Designing a minibinder against ribosome-binding factor A

The site on bacterial ribosome-binding factor A poses a problem of mixed chemistry: leucines and isoleucines lie among lysines and glutamates, so a binder has to cover nonpolar surface while leaving the neighbouring charges paired or in water. The binder here is a helical protein of 64 residues. All structures and binding effects described below come from computation, and none has been measured.

Target sequence: MTSNKPYNRSERVEKQILEIISSIALKNIDLSYLGFITFTSVDISPDLKNAKIYYSVINQNFSDSELEIALNKKQRAFKKFLSPQLHLRSTPKIQFFNDKKFSYQEKIKRLINELPELKSENDFKP

Starting binder sequence: SLEAVDRELRRVLEEHAENKQYGPLFAKMGRRILRMERAGEISRAKAERHLAKILEYARDILEQ

Computed backbone of the complex, before any changes:
Amino acid sequence: MTSNKPYNRSERVEKQILEIISSIALKNIDLSYLGFITFTSVDISPDLKNAKIYYSVINQNFSDSELEIALNKKQRAFKKFLSPQLHLRSTPKIQFFNDKKFSYQEKIKRLINELPELKSENDFKP
Amino acid sequence: SLEAVDRELRRVLEEHAENKQYGPLFAKMGRRILRMERAGEISRAKAERHLAKILEYARDILEQ
Repeated sequence: MTSNKPYNRSERVEKQILEIISSIALKNIDLSYLGFITFTSVDISPDLKNAKIYYSVINQNFSDSELEIALNKKQRAFKKFLSPQLHLRSTPKIQFFNDKKFSYQEKIKRLINELPELKSENDFKP
Repeated sequence: SLEAVDRELRRVLEEHAENKQYGPLFAKMGRRILRMERAGEISRAKAERHLAKILEYARDILEQ
């Protein structure tokens, strides 16, 4: 088990951004009108200037594209709250993307719950 | 009909065979429903409804 030292800072920053963004969505920016949104991962560029923030949603009230547009309209608001909480020289540009893998896993769980005959088979669990 | 839904599900899965993460899962689900109907464990009408629901999710996830 080895740590890749060239990417250790990036992984730390990714975890920090994920935690802070999640807190901002709970405390400062109301996203409930879009559905139940969970932030799942962050992918930061090697130069730490660009962050892709992945989210999943349950009970969404808009299409996938409308939700993504609406969430990205709040980029500046998120950046305002993020900036003083990061220990970086400059706050990365952020953009929100739907985490299709996580969203699909939740959809599969819902399908299994809707079809009782599938609940007895562990092969269908995510 | 059950056969028509089965045929459409197989078409969707074949069209998106590159999705090795979710395609095989939907195929297993479909085979389970069809096996249960053949064994008389669920009615033909119920099997059709269940397979149609599996198809709905398969389209939503695979045809994005």

In the starting model, Tyr22, Leu25, Phe26 and Met29 of the binder's helix 2 cover target Tyr104, Ile108, Leu111, Ile112 and Leu118, and the same helix touches Phe124 in the target's tail. Helix 3 lies alongside, adding packing and polar contacts with target Lys107, Glu114 and Glu117. Each step alters the best design so far, the parent, and is judged against it.

Step 1. M29F, in helix 2, is predicted to be harmless but brings no gain. The ring covers target Leu111, Ile112 and Leu118 as methionine does, while binder positions 25, 29 and 32 lose touch with target Phe124. Binder Arg32 trades its salt bridge with target Glu121 for one with Asp123. It looks like an even exchange, and the parent stays.

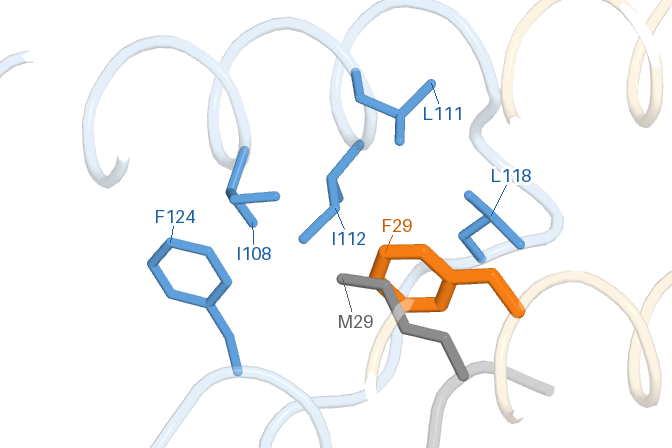
M29F, with the old side chain in gray, the new one in orange, and target Ile108, Leu111, Ile112, Leu118 and Phe124 in blue. Throughout, dashed lines are the polar contacts of just the one model drawn; the discussion ignores those that don't recur across predictions.

Step 2. Y57R, D60L and I61V, all in helix 3, are together predicted to be very harmful. In the parent, Tyr57 packs against target Lys107 and Leu111 and hydrogen-bonds to Glu114, Asp60 pairs with target Lys107, and Ile61 meets target Tyr104, Lys107 and Ile108. The variant cannot be placed reliably and is dropped. Lost packing and charge pairing are plausible causes, but no single change can be blamed.

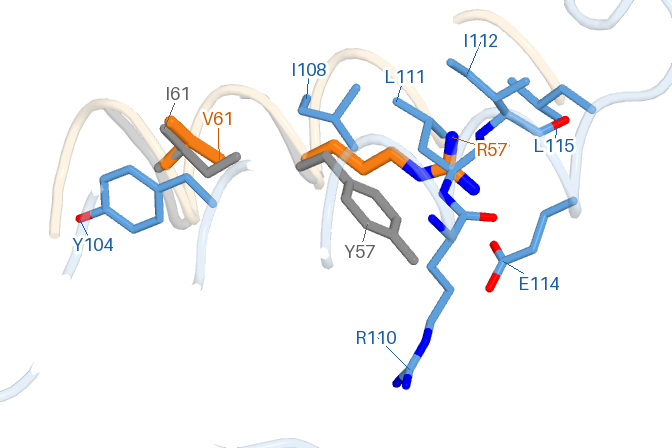
Y57R and I61V, overlaid on the parent's pose, near target Tyr104, Ile108, Leu111 and Glu114.

Step 3. Q21I, P24M and K28Q, in helix 2, are predicted to be very helpful as a set. The pose shifts. Where Gln21 only grazes target Lys101, Ile21 rests on target Thr40 and Phe102. Pro24 has no stable partner, whereas Met24 reaches target Ser22, Leu26, Thr38 and Phe39. Lys28 lies against target Asp123 and Phe124, but Gln28 meets target Phe36 and hydrogen-bonds to the backbone of Ile37. Trading tail contacts for the target's strand and neighbouring helix probably explains the gain, and removing a proline may steady helix 2. The credit cannot be divided, and all three changes are carried forward.

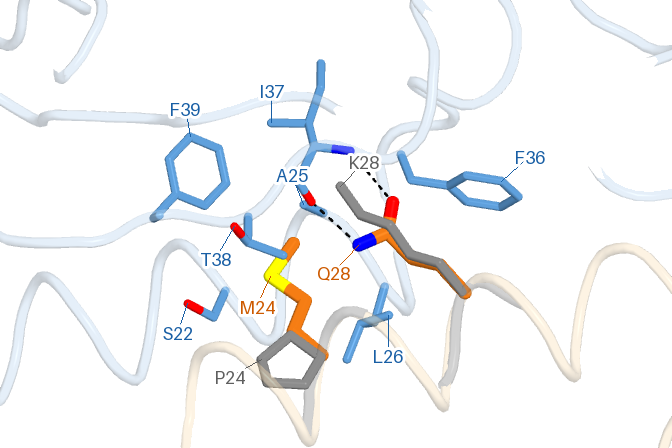
K28Q and P24M, with the old binder laid onto the new pose, near target Ser22, Leu26, Phe36, Ile37, Thr38 and Phe39.

Step 4. M36K, late in helix 2, is predicted to be helpful. Lysine keeps methionine's packing against target Glu117 and adds a salt bridge to Glu121. A long side chain with a positive tip plausibly suits this acidic stretch, at least in this parent. The change is kept.

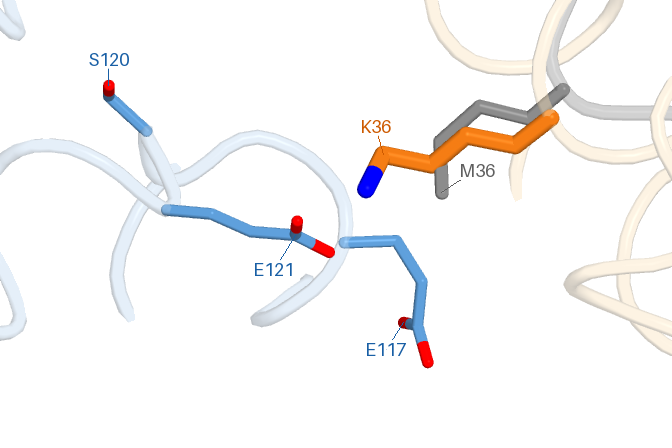
M36K beside target Glu117, Ser120 and Glu121.

Step 5. At the other end of helix 2, K20L is predicted to be helpful. Lys20 lies against target Glu19 without forming a salt bridge, and leucine holds that contact while also reaching target Leu18. The added nonpolar packing is the likely benefit, and Leu20 joins the parent.

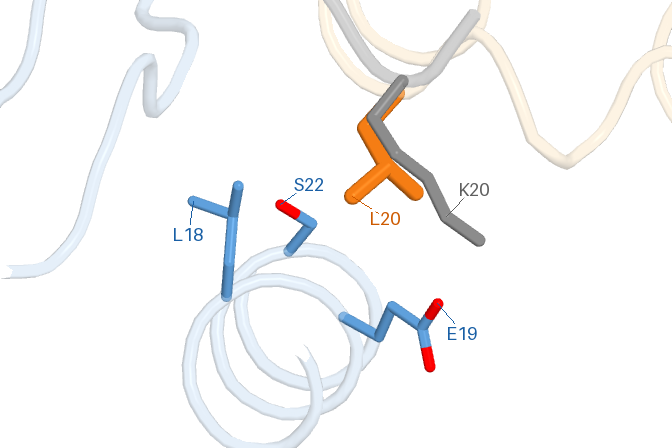
K20L beside target Leu18, Glu19 and Ser22.

Step 6. M29R is predicted to be severely harmful. The parent's Met29 sits among target Phe36, Leu111, Ile112 and Leu118, and with arginine no dependable pose emerges. Presumably this hydrophobic cluster cannot repay the cost of stripping water from a charged group. The parent is retained.

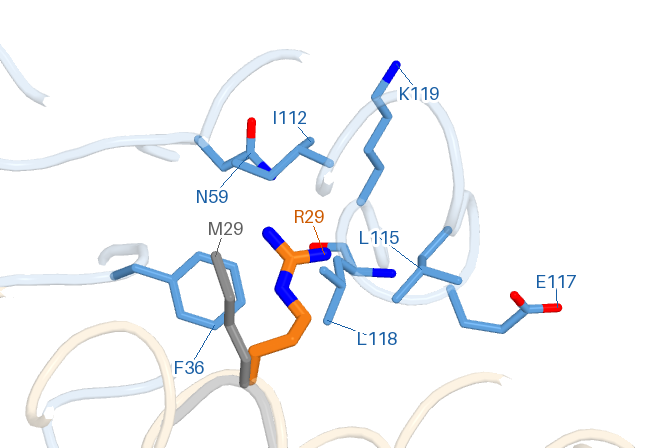
M29R, overlaid on the parent's pose, among target Phe36, Ile112, Leu115 and Leu118.

Step 7. One helical turn further on, I33K is predicted to be very harmful. Binder Ile33 leans on target Leu118, while the lysine variant has no trustworthy placement and is discarded. Despite the acidic target residues nearby, the position seems to need a nonpolar side chain.

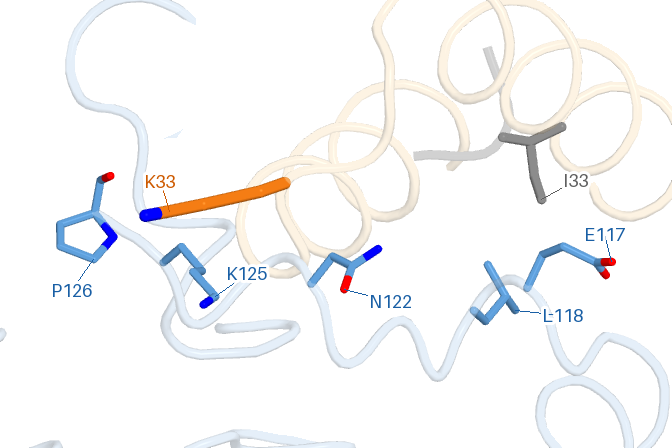
I33K, overlaid on the parent's pose, near target Glu117, Leu118 and Asn122.

Step 8. H50T, in helix 3, is predicted to be harmless, leaving the design about level. Threonine still touches target Leu115 but gives up histidine's packing and hydrogen bond with Glu117. Among other adjustments, binder Lys53 loses its salt bridge to target Glu114, while binder Lys36 gains hydrogen bonds to the target backbone at Glu117 and Lys119. These may cancel, and His50 stays.

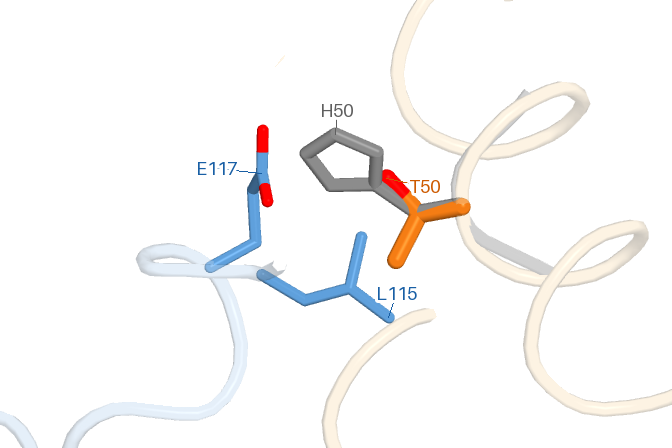
H50T beside target Leu115 and Glu117.

Step 9. K36M, which restores the starting residue, is predicted to be very harmful. Lys36 lies against target Glu117, but the variant docks differently, with Met36 on target Ser23 and Leu26. The local contacts do not explain so large an effect, since methionine is compatible with the pose in step 3. The parent keeps Lys36.

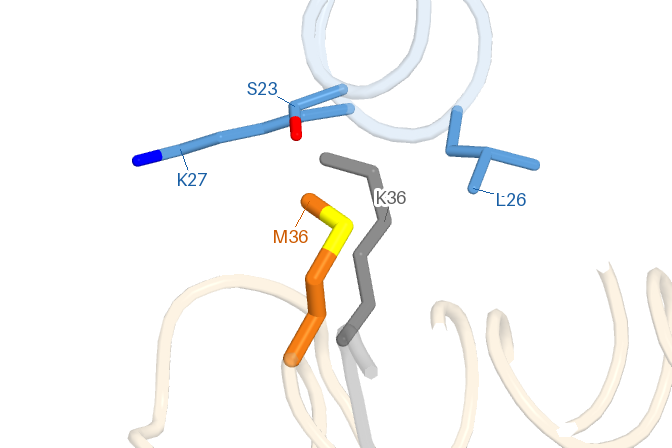
K36M, with the old binder laid onto the new pose, near target Ser23, Leu26 and Lys27.

Step 10. The combination of L20I, I21K and K36M is predicted to be strongly harmful. In the parent, Leu20 covers target Leu18 and Glu19, Ile21 nestles among target Thr38, Thr40, Phe102 and Tyr104, and Lys36 meets target Glu117. The variant finds no reliable pose and is dropped. A charge at position 21 may be costly, but K36M alone does great damage in this parent, so the effects of the other changes are unresolved.

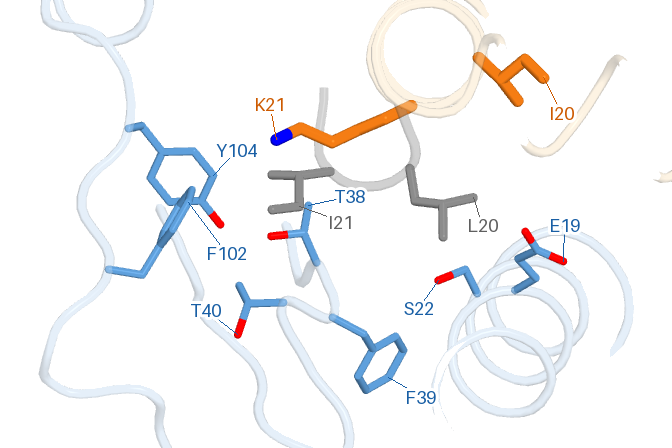
I21K and L20I, overlaid on the parent's pose, near target Glu19, Thr38, Thr40, Phe102 and Tyr104.

Step 11. M29F, tried on the present parent, is predicted to be helpful. Phenylalanine keeps methionine's contacts with target Phe36, Leu111, Ile112 and Leu118 and adds Ile108, while binder Leu25 moves from target Phe36 to Thr38. In step 1, where the same change is neutral, target Phe36 is not a partner of this position. The shifted pose may therefore offer a pocket better suited to a ring. Phe29 is carried forward.

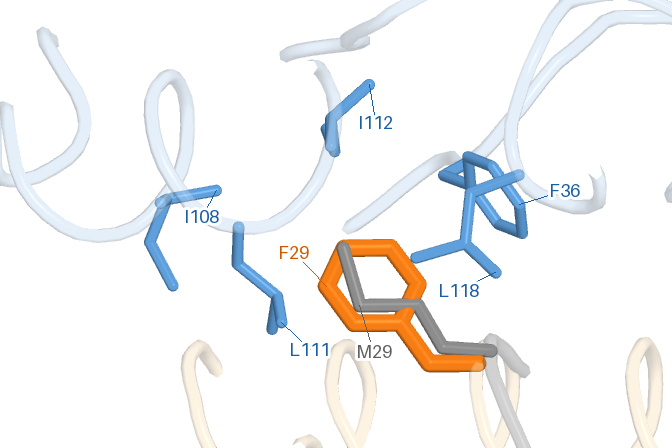
M29F among target Phe36, Ile108, Leu111, Ile112 and Leu118.

Step 12. With Phe29 in place, I33K is predicted to be very harmful. Binder Ile33 now rests against target Glu117, yet lysine again leaves the complex without a credible pose and is rejected. Touching a glutamate evidently does not guarantee a useful salt bridge, and the charge may disturb the adjacent hydrophobic packing.

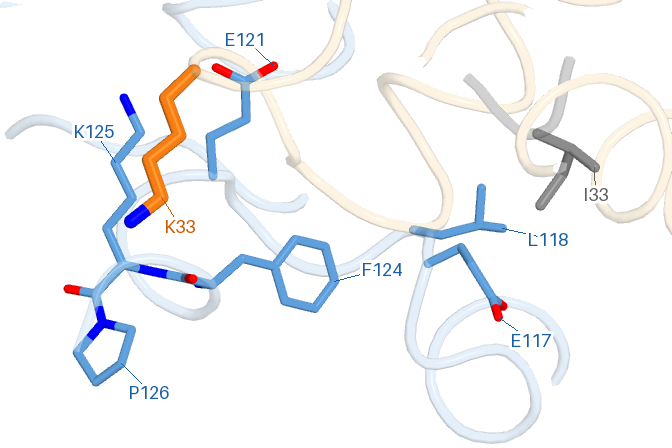
I33K, overlaid on the parent's pose, near target Glu117, Leu118, Glu121 and Phe124.

Step 13. K36M, also repeated with Phe29 present, is predicted to be harmless, with no advantage. Either side chain lies against target Glu117. Binder Arg35 loses its polar contacts with target Asp30 and Ser32, while binder Phe26 and Arg31 gain packing on target Leu111 and Leu26, respectively. The contrast with step 9 suggests that Phe29 makes the pose less dependent on position 36. Lys36 remains.

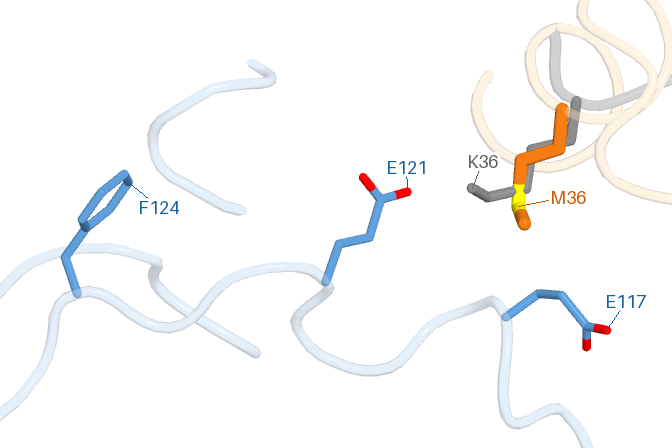
K36M beside target Glu117, Glu121 and Phe124.

Step 14. A27M, in the middle of helix 2, is predicted to be essentially neutral. Alanine only brushes target Leu26, whereas methionine packs against it, and binder Arg32 and Arg35 gain salt bridges to target Glu121. Contacts at the rim may be too exposed to count for much, and the change is not kept.

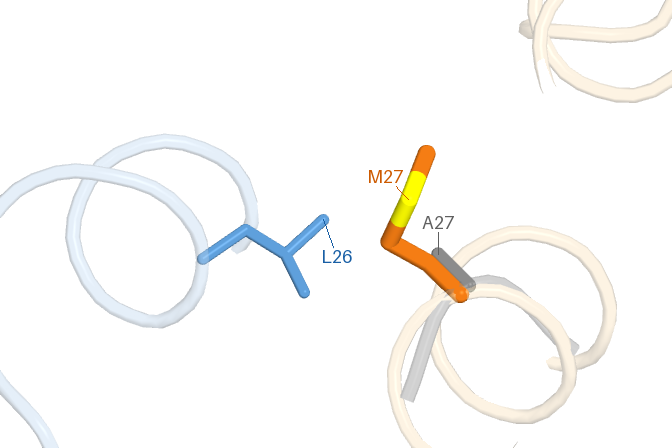
A27M beside target Leu26.

Step 15. R35Y in helix 2, with H50T and I54S in helix 3, is predicted to be very harmful. The parent's Arg35 bonds to target Asp30 and Ser32, its His50 and Ile54 cover target Leu115, and His50 also hydrogen-bonds to target Glu117. The variant's placement is uncertain, and it is set aside. Since H50T alone is tolerated in an earlier parent, suspicion falls on the other changes or on the combination.

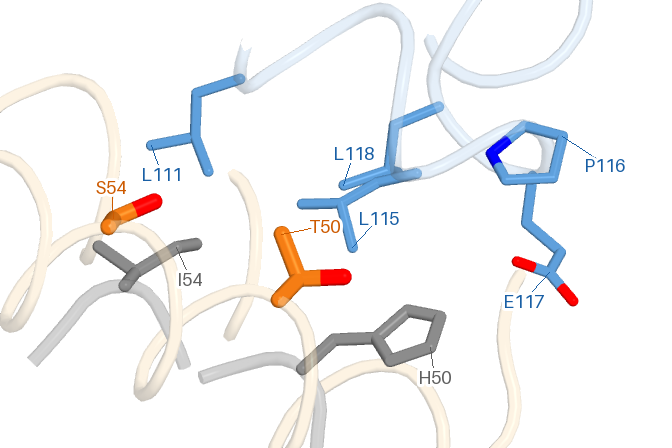
H50T and I54S near target Leu111, Leu115, Glu117 and Leu118.

Step 16. R31I, in helix 2, is predicted to be harmless but no improvement. Arginine hydrogen-bonds to the backbone of target Leu26, which isoleucine hardly reaches. That bond seems dispensable, or is offset by small adjustments such as binder Phe26 settling on target Leu111. The parent stands.

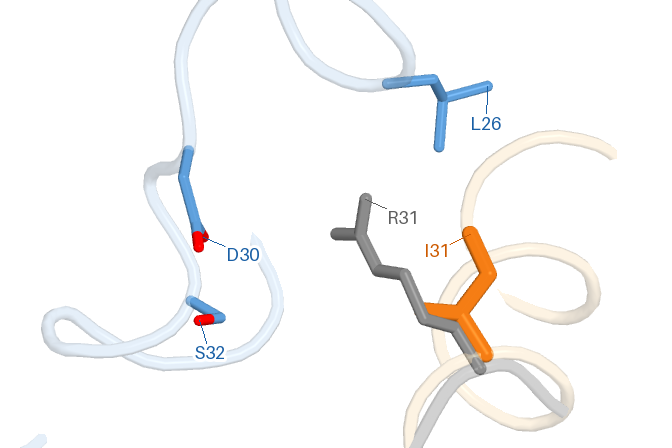
R31I beside target Leu26, Asp30 and Ser32.

Step 17. I21S is predicted to be harmful. Serine makes a hydrogen bond to the backbone of target Phe39 but surrenders isoleucine's packing against Thr38, Thr40, Phe102 and Tyr104. The new bond apparently cannot make up for uncovering that surface, so Ile21 stays.

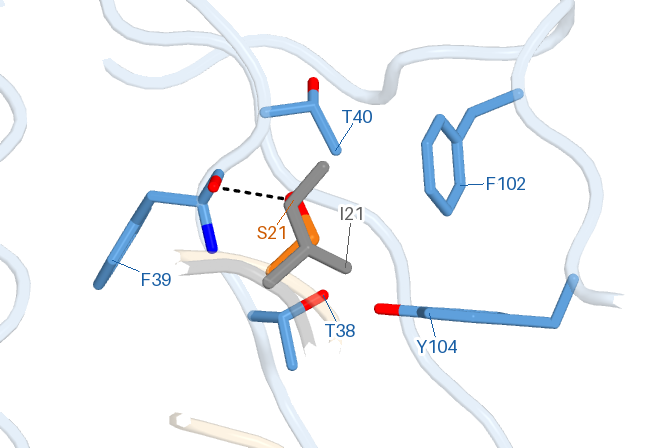
I21S among target Thr38, Phe39, Thr40, Phe102 and Tyr104.

Step 18. L25W, in helix 2, is predicted to be harmful. Leucine fits among target Thr38, Ile58, Tyr104 and Ile108. Tryptophan adds target Phe36, Ser56 and Phe102, with a hydrogen bond to the Phe36 backbone, but loses Ile108. Further along, binder Arg35 loses its salt bridge to target Asp30. The bulky ring may disturb how the helix sits despite its wider reach, and Leu25 is retained.

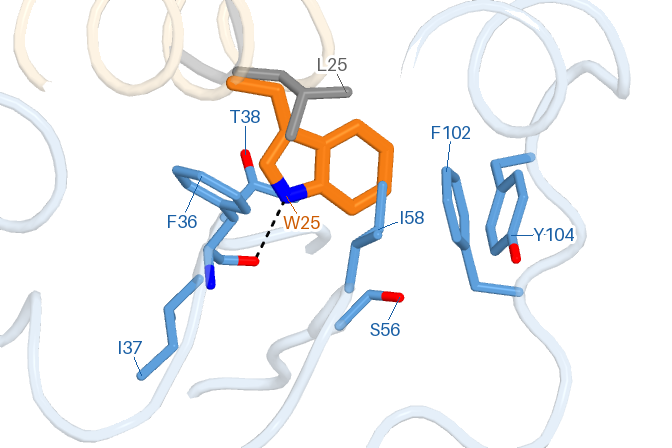
L25W among target Phe36, Thr38, Ser56, Ile58, Phe102 and Tyr104.

The best design overall is the one from step 11, carrying K20L, Q21I, P24M, K28Q, M29F and M36K. It is predicted to be a large improvement on the start, and its interface is modelled with confidence.

Final binder sequence: SLEAVDRELRRVLEEHAENLIYGMLFAQFGRRILRKERAGEISRAKAERHLAKILEYARDILEQ

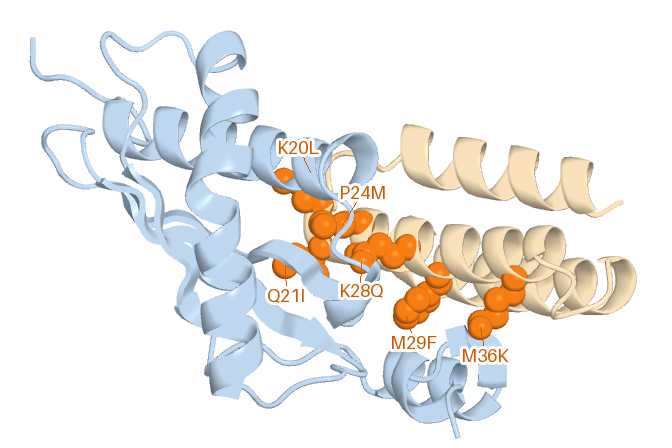
The whole final complex, with the target in pale blue, the binder in pale orange, and side chains that differ from the start as orange spheres.

Against this target, the predictions favor a binder whose helix 2 presents a hydrophobic face to both the target's strand from Phe36 to Thr40 and its surface around Ile108, Leu111 and Ile112. On the binder, that means leucine at 20, isoleucine at 21, leucine rather than tryptophan at 25, and nonpolar isoleucine at 33. Position 29 prefers phenylalanine once target Phe36 borders its pocket. Binder Met24 and Gln28 extend the interface along the strand, although their benefit is seen only together with Ile21.

Around this core, the favored design keeps Ile54, Tyr57 and Ile61 of helix 3 packed against the target, and pairs binder Arg35, Lys46, Lys53 and Asp60 with target Asp30, Glu117, Glu114 and Lys107, respectively. None of these is tested alone. Lysine is the safer residue at binder position 36, though its value depends on the rest of the sequence, and positions 27, 31 and 50 tolerate the single changes tried without gaining from them.

The predictions argue against a positive charge at binder position 29 or 33, a small polar residue at 21, excess bulk at 25, and replacing several of helix 3's contact residues at once. They favor well-fitted nonpolar packing more consistently than extra hydrogen bonds or salt bridges.